Mutating a nanobody against the thioesterase THEM4

The nanobody covers a patch of beta strands and neighbouring loops on the acyl-coenzyme A thioesterase THEM4, from an unclassified Desulfotomaculum. This surface mixes nonpolar side chains with charged and polar ones.

Target sequence: MEDRRNNLCIACSSSNPNGFHVEFKLQDNVCRAYFTAGENHQGRNGLMHGGLISTLLDEAMGQLLWSQNKIAVTAEMKISFSLPVSIGEKLLIEARETDSSRRLCKLSAAITLPDEKQAVTAEGKFLPAKLQ

Starting nanobody: QVQLVESGGGLVQAEGSLRLSCLVSGDILSKSSVGWYRQAPGKQREFVARIRPFGTIEYADSVRGRFTISKDNSKKTLYLQMGSLQPEDTAVYYCRLVNTRDYWGQGTQVTVSS

Computed backbone of the complex, before any changes:
């Protein structure tokens, strides 16, 4: 976890001047963070850019694996955008592992709006970088 | 069509206990934020407890340590175990379920007598 703070990760690094600076915390095997998008994160019409939303979801799942001492890379991510995410909303980002084996880790993640509705959900498949 | 049916309310003496149940029609309990809210006469509806979709449990400060929220996905039921009840806990208790839509039950009355 500390090593990610000393890199230039676009999502979580405090050292990347262009990054989101999101701080993820692990509680009860759920990786969680809050994030409020600003004007520089919008795509269309005051909405957060879908690609940046995807970055937050991918990072949440990756951070969970890092907290478990698992080195893995994103192999697949399926994202469902169900509700718009507006600039200025305080978002809850959460991720958990749904299934894993030596060959594949499956995770899910979601972005929840202040009214508790799940605006965006993701399913991710991650490949361990080192198998023994 | 999603329906939430609360039960288990009633009259109880101060310091007593009560367990509320909320039966959820449909197979959405495990995929949703589920919780309890309450509304006392003349007051706004307030948050009591919730289980987020990923399992995190949250309580209002006023009930922490006295109330326990739980769920049983196989029985499609959300529970609220209420202990050390006080007259201030008197309210209509509502079950709430949220995913991309927001669903509320009709409420069950809890009355705590001194």
């Amino acid at each position: 976890m500390e090593d990610r703070r000393n890199n230039l990760c676009i999502a979580c690094s405090s050292s990347n001047p262009n990054g989101f600076h999101v701080e993820f915390k692990l509680q009860d095997n759920v990786c969680r963070a809050y994030f409020t998008a600003g004007e520089n994160h919008q795509g269309r019409n005051g909405l957060m850019h879908g690609g940046l939303i995807s970055t937050l979801l991918d990072e949440a799942m990756g951070q969970l694996l890092w907290s478990q001492n698992k080195i893995a890379v994103t192999a697949e991510m399926k994202i469902s955008f169900s509700l718009p995410v507006s600039i200025g909303e305080k978002l809850l980002i959460e991720a958990r592992e749904t299934d894993s084996s030596r060959r594949l880790c499956k995770l899910s993640a979601a972005i929840t709006l202040p009214d508790e509705k799940q605006a965006v959900t993701a399913e991710g498949k991650f490949l361990p970088a080192k198998l023994q | 069509q999603v329906q939430l049916v609360e039960s288990g309310g009633g009259l109880v003496q101060a310091e007593g206990s009560l367990r509320l149940s909320c039966l959820v029609s449909g197979d959405i309990l495990s995929k949703s934020s589920v919780g309890w809210y309450r509304q006392a006469p003349g007051k706004q509806r307030e948050f009591v407890a919730r289980i987020r979709p990923f399992g995190t449990i949250e309580y209002a400060d006023s009930v922490r340590g006295r109330f326990t929220i739980s769920k049983d996905n196989s029985k499609k039921t959300l529970y609220l175990q209420m202990g050390s009840l006080q007259p201030e806990d008197t309210a209509v208790y509502y079950c709430r379920l949220v995913n991309t839509r927001d669903y509320w039950g009709q409420g069950t009355q809890v009355t705590v007598s001194s």

Numbering runs sequentially along each chain, not by an antibody scheme. The binder's CDR2 loop lies across the strands, while its CDR3 meets the target loop bearing Glu116, Lys117 and Gln118. All structures and binding effects here are inferred by computation, not observed in experiments. Each trial mutates the best design so far, called the parent, and is compared with it.

Q: Binder Ser33 hydrogen-bonds to target Glu116, while binder Lys31 grazes target Gln118 and binder Thr56 grazes target Arg32 and Glu94. Would K31L, S33L and T56M be a step backward?

A: No, the prediction is more like standing still, and the parent stays. Met56 rests against target Arg32 and Leu33 against Glu116, but Glu116 loses its hydrogen bonds from binder positions 33 and 37. Added packing may offset the lost polar contacts.

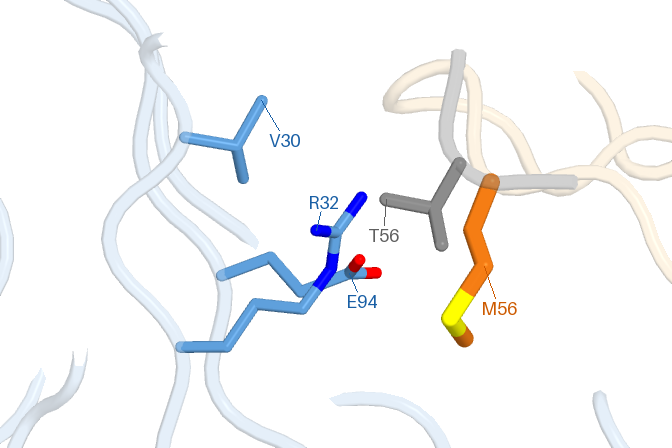
T56M near target Val30, Arg32 and Glu94, with the old side chain gray, the new one orange and target residues blue. Each close-up shows one of several predicted models, with close polar atoms joined by dashes; the text follows the consensus of the predictions, so the two can differ.

Q: Binder Gly55 has no lasting contact with the target. What's G55D likely to do to binding?

A: Likely nothing, so it is not kept. Asp55 forms a salt bridge with target Arg96, which also hydrogen-bonds to the binder's Pro53 backbone, but binder Arg52 leaves target Leu92. These changes may cancel out.

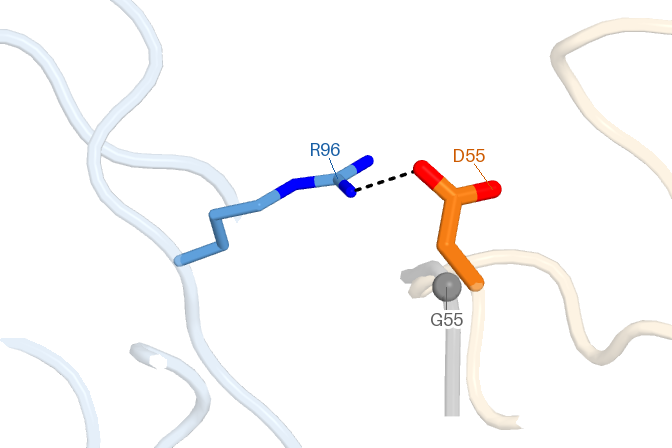
G55D beside target Arg96.

Q: Binder Arg52 leans on target Leu92, and binder Val98 on target Glu116 and Lys117, while binder Thr100 skims the target loops. Could you tell me whether R52G, V98A and T100V improve affinity?

A: Predicted affinity is steady, and the parent stays. The shortened residues give up their packing, while Val100 settles against target Ser82 and Leu83, perhaps compensating.

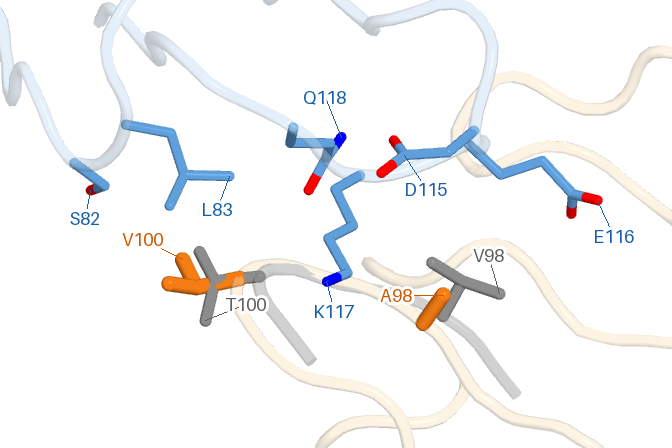
T100V and V98A with target Ser82, Leu83, Glu116 and Lys117.

Q: Binder Arg50 pairs with target Glu116, binder Phe54 lies across the target strands at Val30, Glu94 to Arg96, Ser108 and Ala109, and binder Thr56 grazes their surface. If R50H, F54H and T56Y were adopted, would they be worth keeping?

A: No, predicted binding declines sharply. The variant cannot be placed reliably on the target, so its contacts are unknown and no single mutation can be blamed.

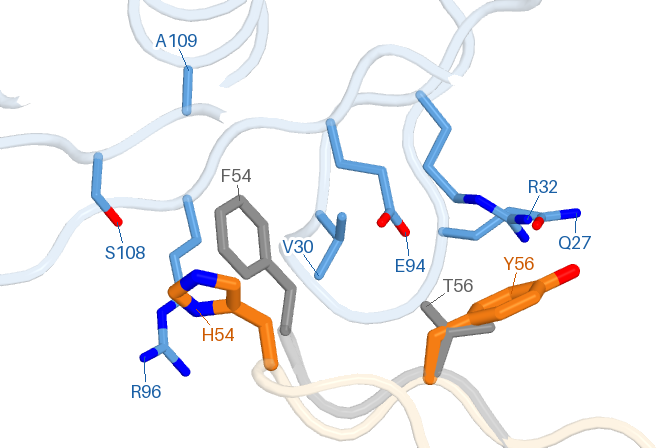
F54H and T56Y laid onto the parent's pose, near target Val30, Arg32 and Glu94.

Q: Binder Phe54 spans the strands between target Val30 and Ala109. Does F54H alone enhance binding?

A: No, it greatly reduces predicted binding and is dropped. Again no dependable pose emerges. Histidine is aromatic but smaller and more polar, which suggests that this patch needs a broad, nonpolar ring.

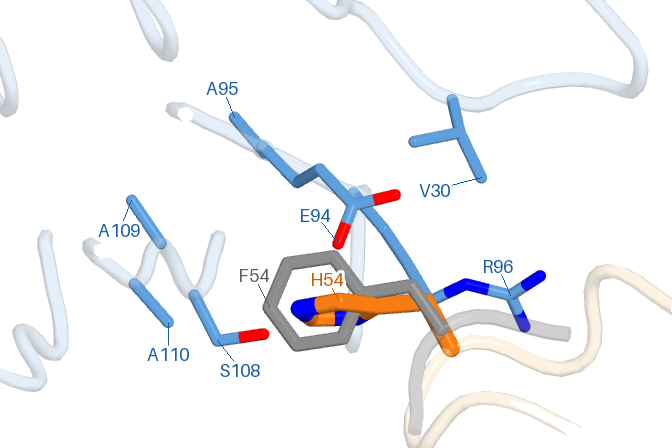
F54H among target Val30, Glu94, Arg96 and Ser108.

Q: Binder Phe54 covers the strands, binder Arg96 forms a salt bridge with target Glu116, and binder Asn99 shares a backbone hydrogen bond with target Gln118. Would F54D, R96I and N99S be a step backward?

A: Yes, modelled binding worsens greatly, and the set is discarded. No trustworthy pose remains. Putting a charge in place of the ring while removing a salt bridge is plausibly costly, though this trial cannot separate the effects.

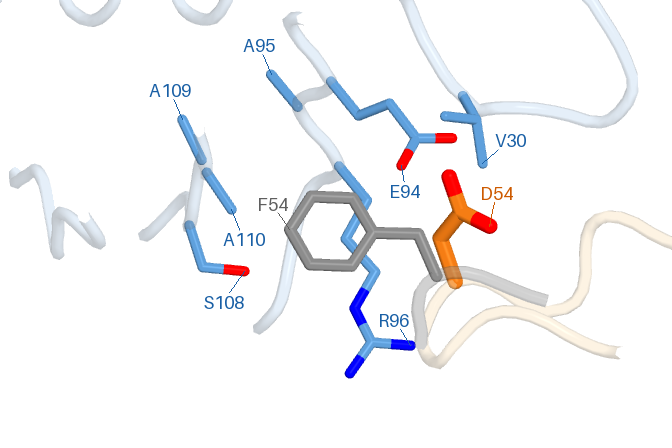
F54D laid onto the parent's pose, near target Val30, Glu94 and Arg96.

Q: Binder Ser33 bonds to target Glu116 and binder Arg52 touches target Leu92, while binder Glu58 has no steady partner and Thr100 skims the loops. What are S33T, R52G, E58K and T100I likely to do to binding?

A: Likely nothing, so the parent stays. Ile100 gains packing against target Leu83, which may balance losing the Leu92 contact and the hydrogen bonds from binder positions 33 and 37 to Glu116.

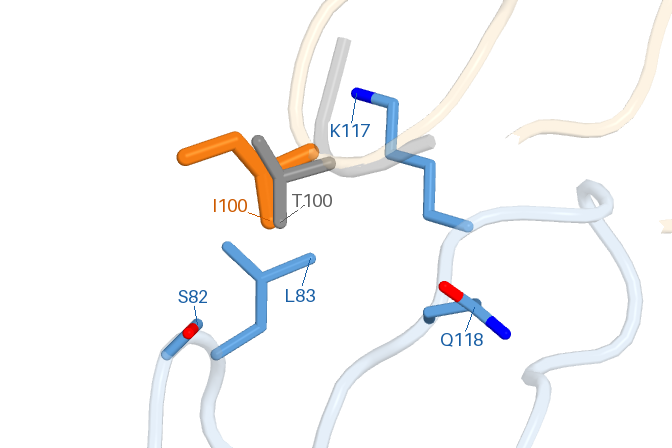
T100I with target Ser82, Leu83, Lys117 and Gln118.

Q: Binder Glu58 makes no sustained contact with the target. Could you tell me whether E58D improves affinity?

A: Computed affinity holds steady, and the mutation is left behind. Aspartate keeps the charge on a shorter side chain and likewise finds no partner, probably explaining the indifference.

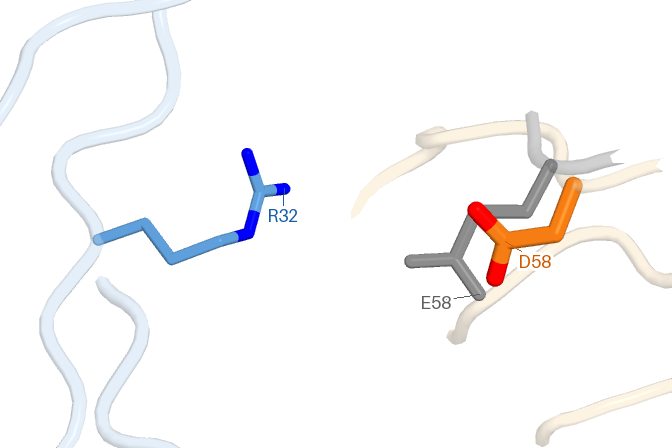
E58D with target Arg32.

Q: Binder Thr56 only brushes target Arg32 and Glu94. If T56K were adopted, would it be worth keeping?

A: Yes, predicted binding improves, and this becomes the parent. Lys56 lies along target Arg32 and hydrogen-bonds to target Tyr34. The backbones of binder Pro53 and Phe54 also gain hydrogen bonds to target Arg96 and Arg32, respectively. Lysine's long stem and polar tip may help seat CDR2.

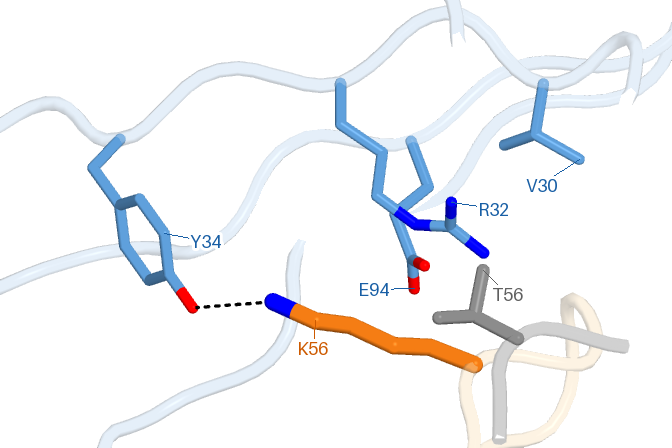
T56K with target Val30, Arg32, Tyr34 and Glu94.

Q: Binder Arg96 pairs its positive charge with target Glu116. Does the R96L variant enhance binding?

A: No, it reduces predicted binding severely, and arginine stays. Leu96 holds no steady contact, and a new salt bridge from binder Asp102 to target Lys117 does not make up the loss. The charge pair with Glu116 appears central.

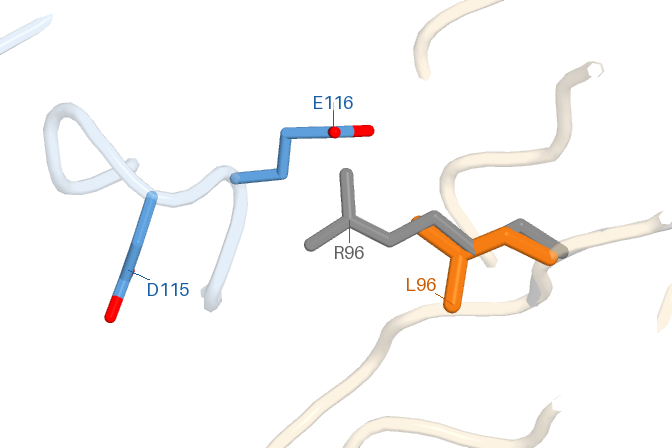
R96L near target Asp115 and Glu116.

Q: In the binder, Lys31 grazes target Gln118, Arg50 pairs with target Glu116, Phe54 covers the strands, and Lys56 meets target Arg32 and Tyr34. Would K31Q, R50K, F54I and K56R be a step backward?

A: Yes, computed binding is far worse, and none is kept. Lys50 preserves the salt bridge, but Ile54 covers less surface, and Arg56 reaches target Asp28 while nearing the like-charged target Arg32. Binder Ser33, Tyr37 and Pro53 lose hydrogen bonds. Several of these changes could contribute.

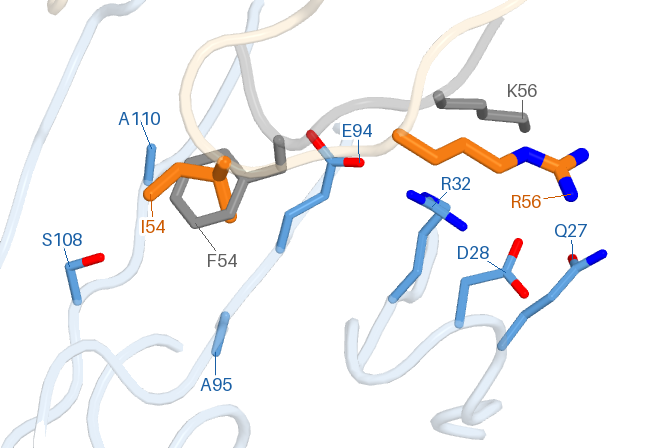
F54I and K56R with target Asp28, Arg32, Glu94 and Ser108.

Q: In the binder, Ser33 bonds to target Glu116, Arg52 leans on target Leu92, Gly55 brushes target Arg32, and Val98 rests on target Glu116 and Lys117. What are S33T, R52Y, G55D and V98A likely to do to binding?

A: Likely enhance it, and all four enter the parent. Thr33 hydrogen-bonds to target Gln118 and the Glu116 backbone, Tyr52 covers target Leu92 and Thr112, and Asp55 pairs with target Arg96. Together these seem to outweigh lighter contact at Ala98 and the lost bond from binder Lys56 to target Tyr34.

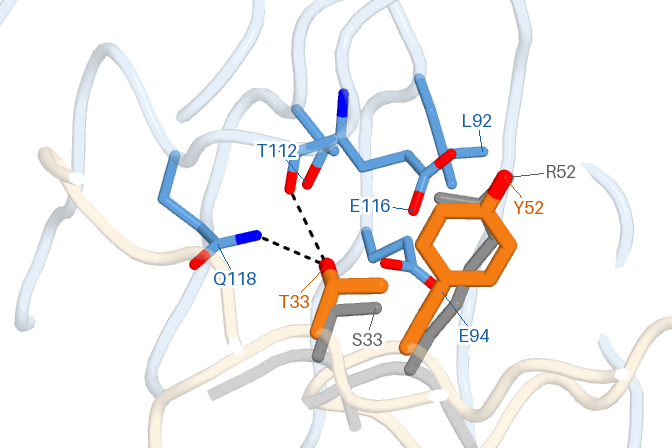
R52Y and S33T with target Leu92, Thr112, Glu116 and Gln118.

Q: Binder Phe54 reaches from target Val30 to Ala110, with its backbone bonded to target Arg32. Could you tell me whether F54A improves affinity?

A: Predicted affinity drops steeply, so phenylalanine stays. The variant has no convincing placement. A methyl group presumably cannot cover the surface that the ring does, so being nonpolar is not enough.

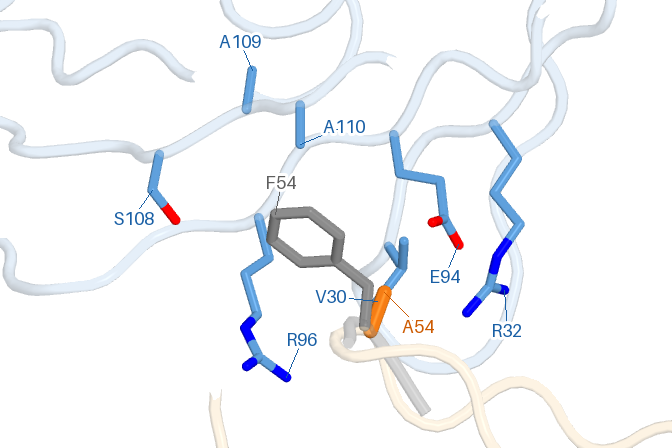
F54A laid onto the parent's pose, near target Val30, Arg32 and Ala110.

Q: Binder Tyr52 lies against target Leu92 and Thr112. If Y52L were adopted, would it be worth keeping?

A: No, modelled binding declines. Leu52 only grazes target Leu92 and Glu94, suggesting that tyrosine's longer, flatter side chain fits better. Earlier sets containing glycine here hold level, but they give up only arginine's narrower contact.

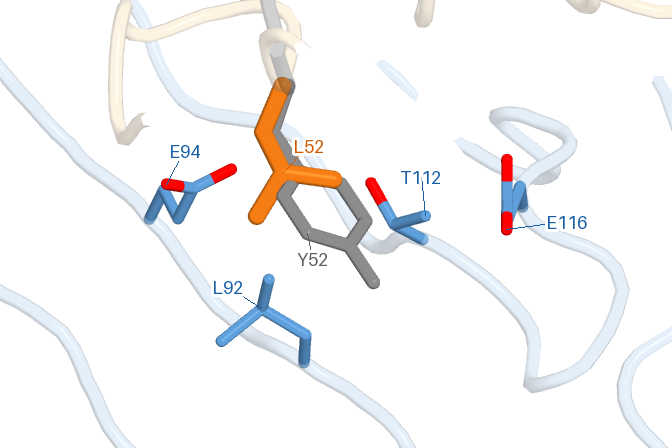
Y52L with target Leu92, Glu94 and Thr112.

Q: Binder Thr33 and Arg50 hold target Glu116, binder Tyr52 covers target Leu92 and Thr112, and binder Asp55 pairs with target Arg96. Does the variant with T33Q, R50K, Y52F and D55F enhance binding?

A: No, it greatly reduces expected binding and is set aside. Without a reliable pose, contacts cannot explain the result, although each mutation alters or removes a polar group.

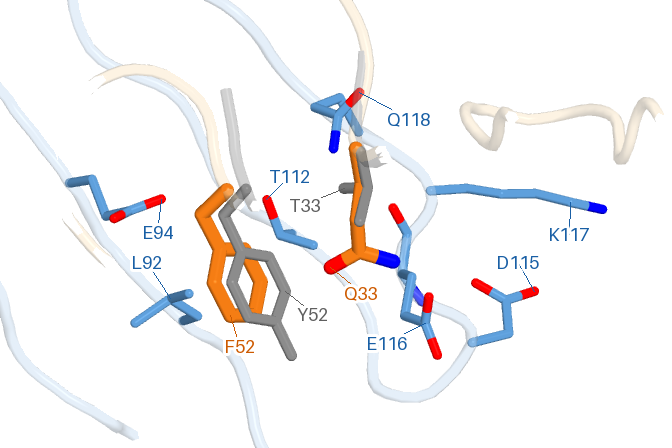
Y52F and T33Q laid onto the parent's pose, near target Leu92, Thr112 and Glu116.

Q: Binder Arg96 grips target Glu116 and the Asp115 backbone, binder Ala98 skims that loop, and binder Thr100 rests on target Leu83. Would R96N, A98Y and T100V be a step backward?

A: Yes, predicted binding worsens greatly, and the parent stays. The variant's placement is uncertain. Losing arginine's charge is a plausible cause, and bulky Tyr98 might also crowd the loop.

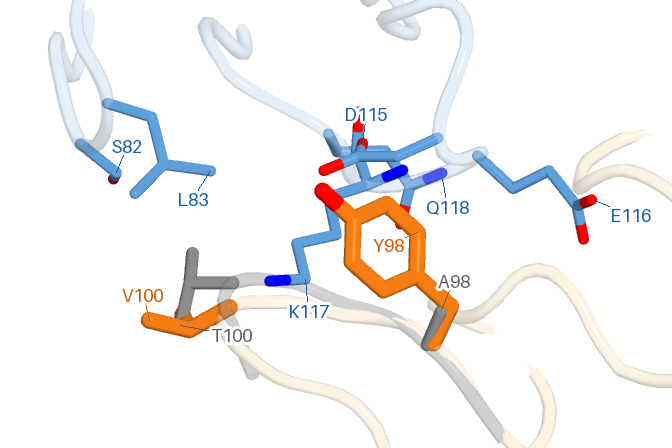
A98Y and T100V laid onto the parent's pose, near target Leu83, Glu116 and Lys117.

Q: Binder Arg96 engages both target Asp115 and Glu116. What's R96V alone likely to do to binding?

A: Likely diminish it greatly, so it is rejected. Val96 has no lasting contact, although binder Ala98 settles on target Glu116 and binder Asp102 pairs with target Lys117. As with leucine, a nonpolar side chain apparently cannot replace arginine's reach and charge.

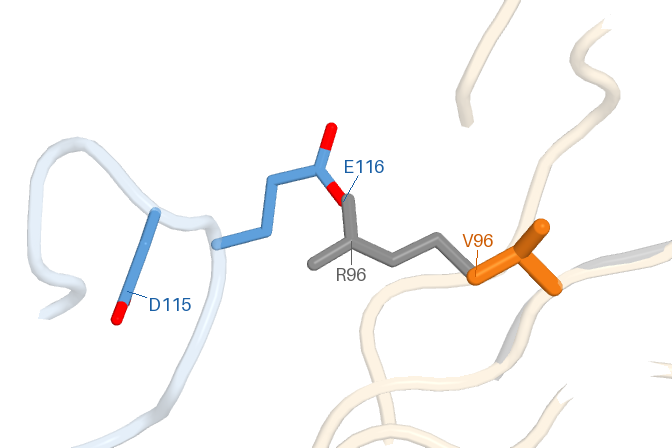
R96V near target Asp115 and Glu116.

Q: Binder Ile28 has no steady target contact, while binder Ser32 brushes target Gln118 and binder Pro53 presses against it. Could you tell me whether I28M, S32G and P53I improve affinity?

A: Yes, predicted affinity improves, and all three are kept. The mutated positions have much the same contacts as before, but binder Arg96 and Ala98 now nestle against target Glu116, and Ala98 against Lys117 too. The loops may settle more snugly, though the contacts do not reveal which mutation is responsible.

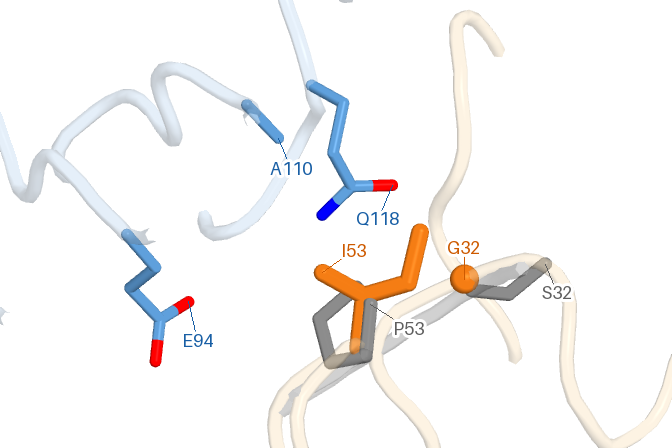
P53I and S32G with target Glu94, Ala110 and Gln118.

This variant is the best overall and is predicted to bind far better than the start, with a confidently modelled interface. It carries I28M, S32G, S33T, R52Y, P53I, G55D, T56K and V98A.

Final nanobody: QVQLVESGGGLVQAEGSLRLSCLVSGDMLSKGTVGWYRQAPGKQREFVARIYIFDKIEYADSVRGRFTISKDNSKKTLYLQMGSLQPEDTAVYYCRLANTRDYWGQGTQVTVSS

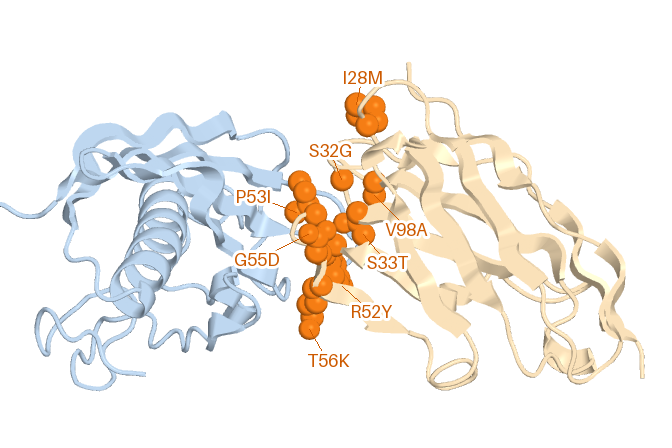
The whole final complex, with the target pale blue, the binder pale orange and side chains that differ from the start as orange spheres.

The predictions favor a binder with two anchors: the broad, nonpolar ring of Phe54 on the target strands, and the long, positive side chain of binder Arg96 at target Glu116. Binder Arg50, Tyr37 and Thr33 surround that glutamate with further charge and hydrogen bonds, while the binder's Asn99 backbone holds target Gln118.

Around the anchors, they favor tyrosine at binder position 52 over target Leu92 and Thr112, and lysine at 56 along target Arg32. Binder Asp55, facing target Arg96, belongs to an improving combination, as do Met28, Gly32, Thr33, Ile53 and Ala98, but none is shown to help alone. The predictions argue against shrinking Phe54 or making it polar, replacing binder Arg96 with an uncharged residue, and counting on a peripheral salt bridge to make up for a lost anchor.